# Substitutions in a minibinder against an Emiliania huxleyi pherophorin domain-containing protein

The target was a pherophorin domain-containing protein from Emiliania huxleyi.

Target sequence: MLALATASSAWWFPSGASTRDATVDGIDLACPDTSAPFGLACGMKVVATAKASCSDVLEEMHARVDGQADGSWHDPHNRGTYAVQKYGGSFSTSRLTGDGKFTDKQLFTLTRTGSGSCQIQACSRSQVPSGLDAGTNYCNLKMLFCGSHDCAGGRCCKPLKHDFTTAGEQTEKFMQSSVDLGACLKV

Starting binder sequence: GPEKDVKAFLDAYDIFINGFLEKVDILSEKDRKEFLDKLEKIVKTFKKDYKKNLSKEDIKKLEKVKSLR

Computed backbone of the complex, before any changes:
């Protein structure tokens, strides 16, 4: 059981040189570990460029998570609970689902791409096998950095300290249906 | 050991197949294709790595992903 969990994690992040088609076509970025056997858990990778410095992006993400305690912020998807963690990257979180049944893990890596410009590489992983996720791992990521003008219309995100837009979004999903940002905003 | 590995993989594979079947009617063609492509690649790698620990019955079960296309 022990070493095999490590080997199964390599499965999701295309292991084996000759079968790395997903790596060639997929986004190569850091993800948190999963406790699911063989790494067989739903996941989502998001890459986008924020029109803000990486320090502003990081400060806004912290503000959202911190805001849960006094009610100045809540997870608009389904009132899940984020906690800051130390999984690596620039910022890491866990998120307990609103029903209290599942914990997902997130890892964000921020890279300066110019003055007032920050690339966000984000990955969220489920911790148990679940078949096909209805977009939760995408929402886990976007709720922490989406801006008030990132929606096509209607309800949108409510930044606390820094309102910035993101551009050039690319996603790669693992065992998960597609979802857009608007579909995340339910509560 | 390798016997426990095979059991764990087959159990997780069943969960993924059942989850797919539960939602197949509401998935886009693109999402269905992407799911099956990724699962098939994982199965291919697992079969290669565990070749000597997989029975003919195990291999037949793992080939089910191809029938769902």
């Amino acid at each position: 059981m022990l070493a095999l969990a490590t080997a199964s994690s390599a499965w999701w992040f295309p292991s084996g040189a000759s079968t790395r088609d997903a790596t060639v076509d997929g986004i190569d970025l850091a993800c948190p570990d999963t406790s699911a056997p063989f790494g067989l858990a739903c996941g989502m990778k998001v890459v986008a460029t924020a029109k803000a410095s990486c320090s502003d992006v990081l400060e806004e993400m912290h503000a959202r998570v911190d805001g849960q305690a006094d009610g100045s912020w809540h997870d608009p998807h389904n009132r899940g609970t984020y906690a800051v963690q130390k999984y690596g990257g620039s910022f890491s979180t866990s998120r307990l689902t609103g029903d209290g049944k599942f914990t997902d893990k997130q890892l964000f890596t921020l890279t300066r791409t110019g003055s007032g410009s920050c690339q966000i590489q984000a990955c969220s992983r489920s911790q148990v096998p679940s078949g096909l996720d209805a977009g939760t791992n995408y929402c886990n990521l976007k709720m922490l950095f989406c801006g008030s003008h990132d929606c096509a219309g209607g309800r949108c995100c409510k930044p606390l300290k820094h309102d910035f837009t993101t551009a050039g979004e690319q996603t790669e999903k693992f065992m998960q249906s597609s979802v857009d940002l608007g579909a995340c905003l339910k509560v | 050991g390798p016997e426990k590995d095979v059991k764990a993989f087959l159990d997780a594979y069943d969960i993924f197949i059942n989850g797919f079947l539960e939602k197949v009617d509401i998935l886009s063609e693109k999402d269905r294709k992407e799911f099956l492509d990724k699962l098939e690649k994982i199965v291919k790698t697992f079969k290669k790595d565990y070749k000597k620990n997989l029975s003919k019955e195990d291999i037949k079960k793992l080939e089910k992903v191809k029938s769902l296309r």

All structures and outcomes here were computed from models of the binding interface rather than measured.

1. Changing binder lysine 23 to isoleucine, leucine 39 to phenylalanine and lysine 48 to tyrosine gave a far poorer predicted binder than the starting design. Lys23 had rested against target Leu132 and hydrogen-bonded to its backbone, Leu39 had met target Met175, and Lys48 had no consistent partner. The mutant could not be placed reliably. Isoleucine's side chain cannot donate that hydrogen bond, but no single substitution could be blamed.

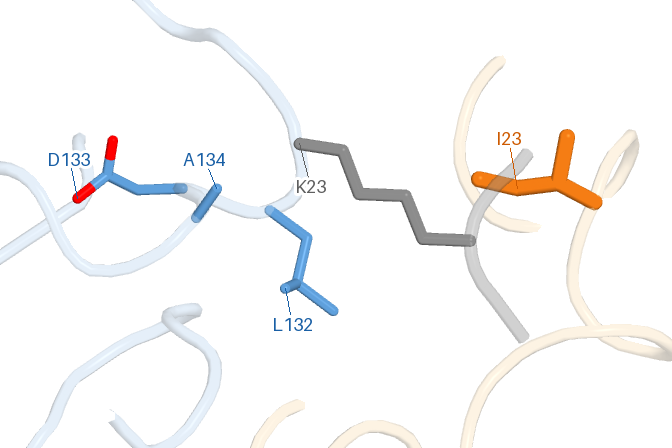
Lysine 23 to isoleucine, overlaid on the earlier pose, with the old side chain gray, the new one orange, and target Leu132, Asp133 and Ala134 blue. Throughout, dashed lines are the polar contacts of just the one model drawn; the text follows the consensus of the predictions, so the two can differ.

2. With lysine 23 to tyrosine and lysine 38 to valine, predicted affinity fell. Binder Lys23 had engaged target Leu132, while Lys38 had lain against target Phe174. Either long side chain may have been missed, though the mutant's binding geometry was too uncertain to tell.

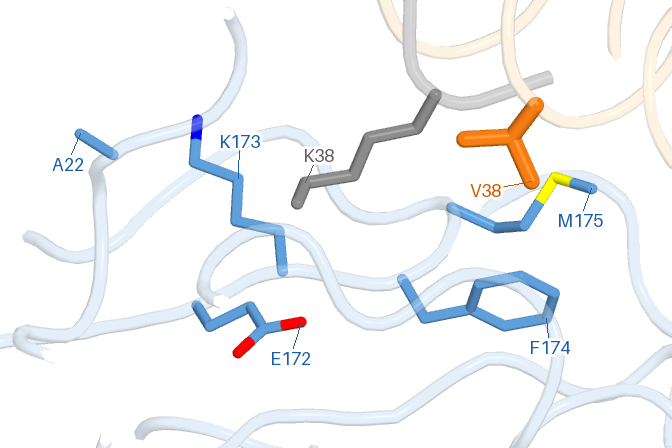
Lysine 38 to valine, with target Ala22 and Glu172 through Met175.

3. Substituting glutamate 34 to isoleucine left predicted affinity about the same. The salt bridge to target Lys173 disappeared, and isoleucine only grazed that residue. The binder also shifted, costing its Asp31 a contact with target Ser177 and hydrogen bonding to Ser178. These polar interactions apparently contributed little overall in the starting design, which remained the current lead.

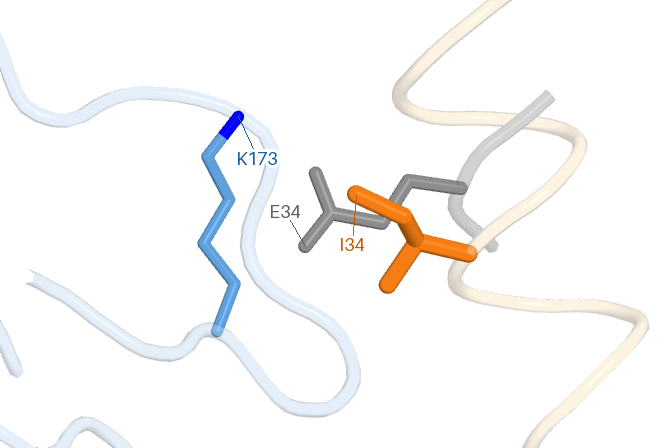
Glutamate 34 to isoleucine, beside target Lys173.

4. Lysine 38 to glutamine was computed to be strongly favorable. Glutamine kept the packing against target Phe174 and added hydrogen bonds to the backbone of Lys173 and Met175. A neutral amide can both donate and accept, which probably suited this stretch of main chain. Elsewhere, binder Phe16 gained target Cys42 and binder Leu27 lost target Ser177. This mutant became the current lead.

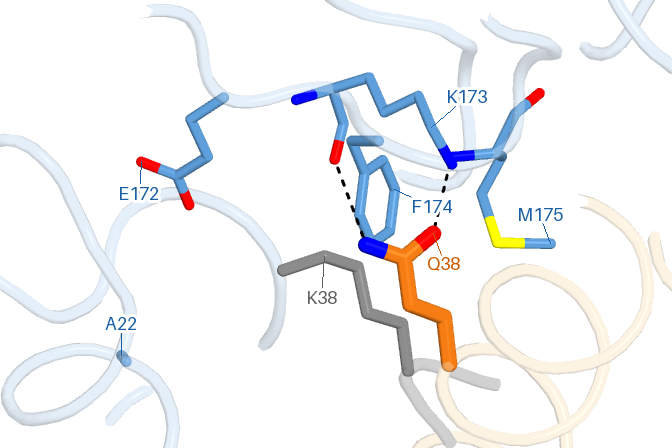
Lysine 38 to glutamine, with target Ala22 and Glu172 through Met175.

5. Alanine 8 to asparagine was computed to be roughly neutral and was not kept. Both side chains sat against target Pro37, and the added amide found no hydrogen-bonding partner.

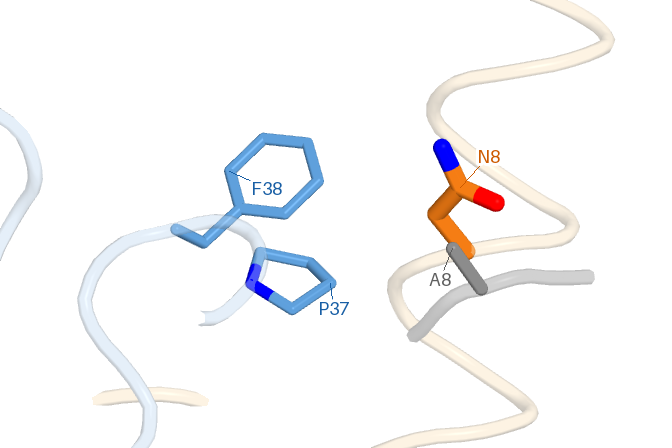
Alanine 8 to asparagine, near target Pro37 and Phe38.

6. The isoleucine 15 to methionine mutant was expected to be a weaker binder than the current lead. Isoleucine had covered target Pro129 and Ser130, whereas methionine held only Pro129. Binder Phe16 also lost target Cys42, although Lys23 picked up target Ala134. The branched, less flexible side chain may have fitted this surface more closely.

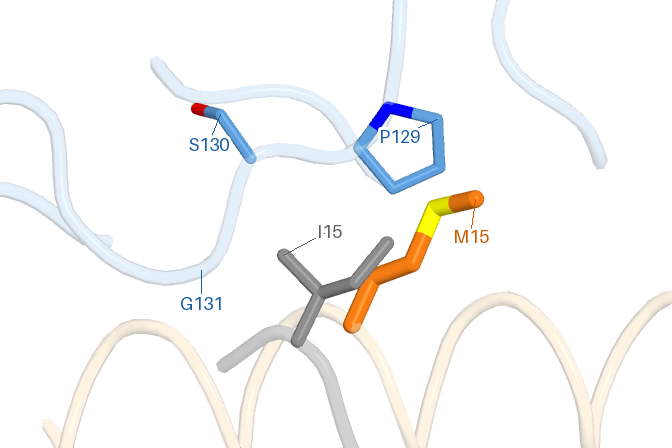
Isoleucine 15 to methionine, with target Pro129, Ser130 and Gly131.

7. Predicted affinity rose with phenylalanine 16 to leucine, which was carried forward. Leucine retained target Pro129 and Met175 but gave up the ring's contacts with Leu40, Ala41, Cys42 and Gly131. The binder moved, bringing Ile42 and Thr45 of its second helix onto target Trp12, while its Ala8 and Ala12 left target Pro37 and Leu40, respectively. The benefit plausibly came from the new seating that a smaller side chain allowed.

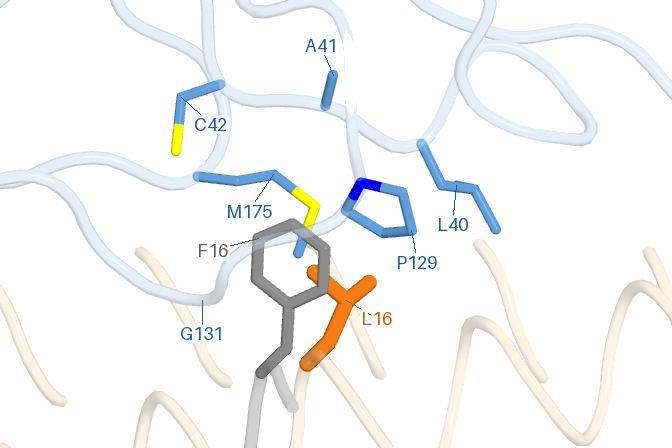
Phenylalanine 16 to leucine, among target Leu40, Ala41, Cys42, Pro129, Gly131 and Met175.

8. Together, phenylalanine 9 to threonine and alanine 12 to glutamate were computed to be highly unfavorable. In the current lead, these first-helix residues met nonpolar surface, Phe9 on target Phe38 and Leu40, and Ala12 on target Pro129. No dependable arrangement emerged for the mutant. Removing an aromatic ring or placing a charge there could each have been costly.

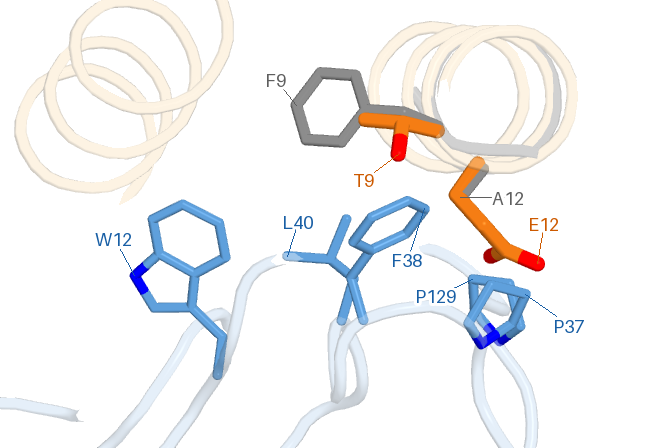
Phenylalanine 9 to threonine and alanine 12 to glutamate, overlaid on the earlier pose, with target Trp12, Pro37, Phe38, Leu40 and Pro129.

9. Changing glycine 19 to glutamine made little difference to predicted affinity. Glycine had scarcely reached target Gly131 and Leu132, while glutamine lay against Ser130 and hydrogen-bonded to the backbone of Pro129 and Gly131. The cost of ordering and desolvating the amide may have offset those bonds. The current lead kept its glycine.

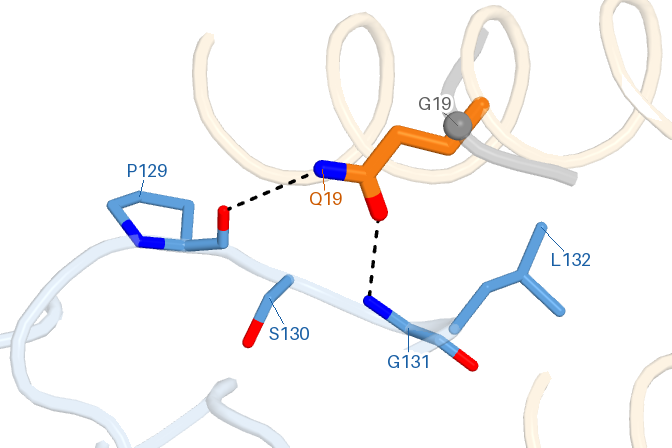
Glycine 19 to glutamine, alongside target Pro129 through Leu132.

10. Combining isoleucine 42 to proline with aspartate 49 to glutamine produced a better predicted binder, and both were kept. Pro42 preserved contact with target Trp12 and Leu40 but lost Phe174. Asp49 had only brushed target Pro14, and Gln49 touched Pro14 and Ser15 just as lightly. Binder Ala8 regained target Pro37. These contacts did not readily explain the gain, particularly as proline usually strains a helix.

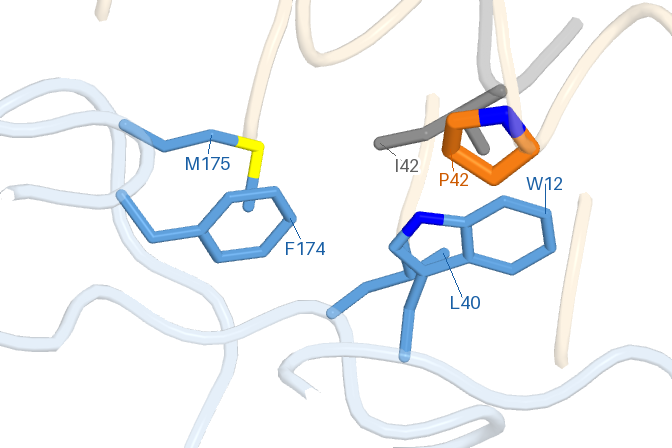
Isoleucine 42 to proline, with target Trp12, Leu40, Phe174 and Met175.

11. For the mutant carrying glycine 19 to glutamine, leucine 27 to isoleucine and glutamine 38 to leucine, predicted affinity was higher, making it the current lead. Gln19 again bonded to the backbone of target Pro129 and Gly131, and Ile27, in the binder's loop, largely withdrew from target Leu132. Leu38 traded glutamine's backbone bonds and contact with target Phe174 for packing against Met175. As the binder shifted, its Ala12 gained target Pro37 and Leu40, and its Leu16 exchanged target Met175 for Gly131. Binder Phe20 left target Leu132, and Asp31 lost its salt bridge to target Lys173. Since Gln19 alone had been neutral earlier, the overall repacking may have mattered more than any one substitution.

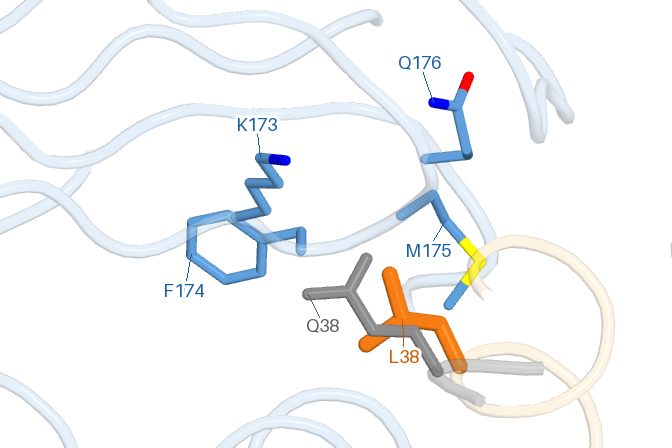
Glutamine 38 to leucine, beside target Lys173 through Gln176.

12. Phenylalanine 46 to glutamine lowered predicted affinity. Glutamine still reached target Phe38, but a polar amide was probably a poorer partner for that ring than another aromatic. Binder Asp5 also lost target Phe38 and Ala12 lost target Pro37, while Leu16 gained target Leu40.

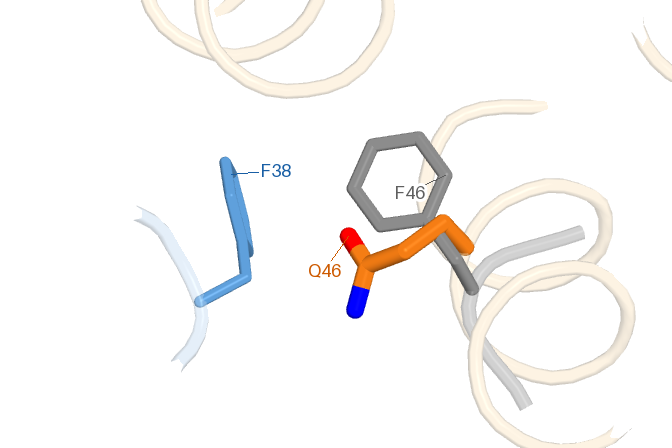
Phenylalanine 46 to glutamine, next to target Phe38.

13. A mutant with alanine 12 to valine, lysine 23 to methionine and phenylalanine 46 to isoleucine was expected to be a much weaker binder. Val12 kept alanine's target partners, Pro37, Leu40 and Pro129, and position 23 stayed marginal. Ile46, however, made no lasting contact, and binder Asp5 and Tyr50 also came off target Phe38, though Ala8 reached it. Leu16 lost target Gly131. Disrupted packing around target Phe38 was a likely cause, consistent with the previous mutant, but the substitutions were not separated.

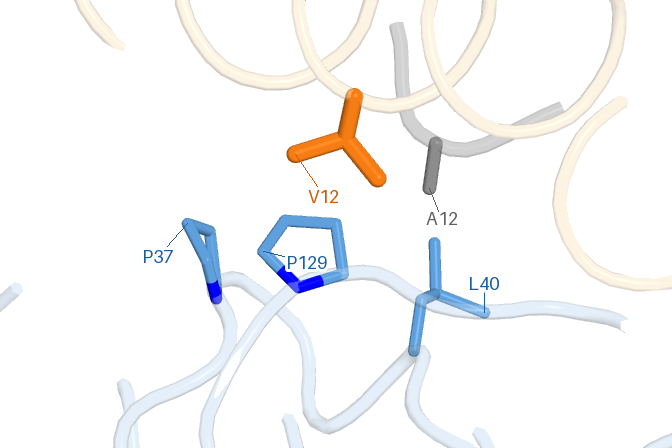
Alanine 12 to valine, with target Pro37, Leu40 and Pro129.

14. On changing glutamate 34 to arginine, predicted affinity fell sharply. Glutamate had formed a salt bridge with target Lys173 and a hydrogen bond with Gln176, whereas arginine bonded only to the Lys173 backbone. Contacts along the first helix changed too, including loss of the bond from binder Gln19 to target Pro129. Isoleucine had been tolerated here in the starting design, so the penalty may have reflected a positive charge beside the target lysine, or greater reliance on glutamate in the later pose.

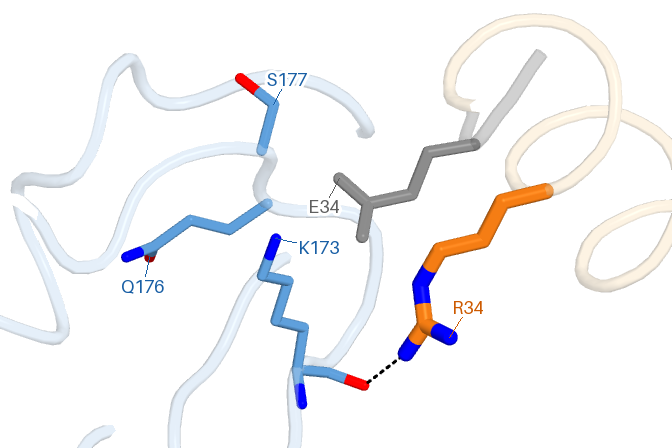
Glutamate 34 to arginine, with target Lys173, Gln176 and Ser177.

15. Leucine 39 to phenylalanine gave a comparable predicted binder and was not adopted. The ring turned glancing contacts with target Leu40 and Met175 into fuller packing, but binder Ala12 lost target Pro37, perhaps cancelling the benefit.

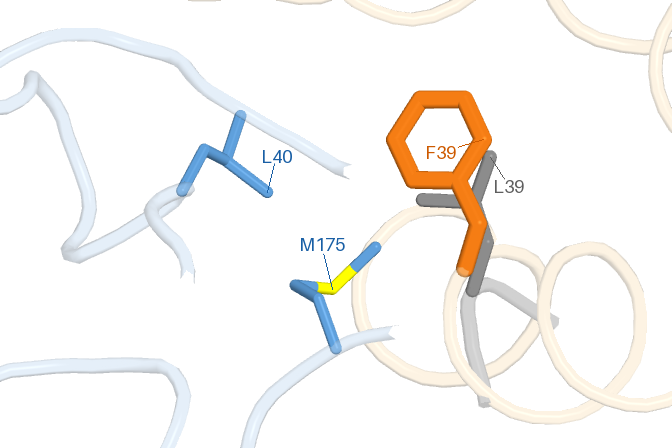
Leucine 39 to phenylalanine, near target Leu40 and Met175.

The best design overall was mutant 11, a far better predicted binder than the start. It differed from the starting sequence at Leu16, Gln19, Ile27, Leu38, Pro42 and Gln49, and its interface was modelled with confidence.

Final binder sequence: GPEKDVKAFLDAYDILINQFLEKVDIISEKDRKEFLDLLEKPVKTFKKQYKKNLSKEDIKKLEKVKSLR

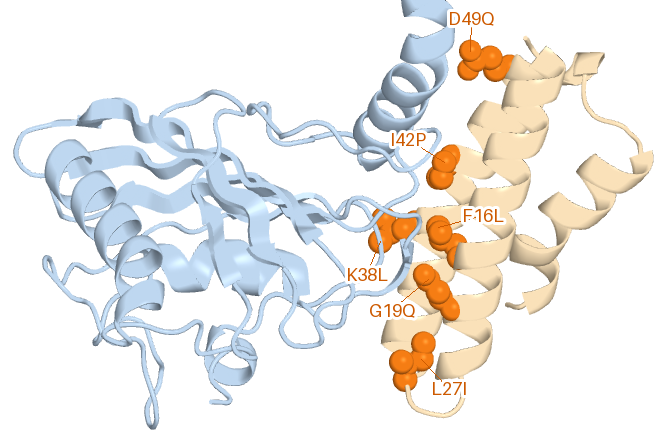
The final complex, with the target pale blue, the binder pale orange and side chains that differ from the start as orange spheres.

The predictions favored a binder that surrounded target Phe38 with aromatic side chains at positions 9, 46 and 50, with Phe9 and Pro42 also covering target Leu40. Along target Pro129 to Gly131, the preferred design carried a small Ala12, a branched Ile15 and leucine rather than phenylalanine at 16, plus a backbone-bonding Gln19 that gave no gain alone. Near target Lys173 to Gln176, binder position 38 did better uncharged, as glutamine or, alongside other substitutions, leucine. Binder Asp31 and Glu34 supplied the polar contacts there, and Phe35 bridged across to target Gly131 and Leu132.

The predictions argued against arginine at binder position 34, methionine at 15, losing the ring at 46, and making 9 and 12 polar together. Extra contacts alone did not ensure higher predicted affinity, and some gains came with a change in how the whole binder sat on the target.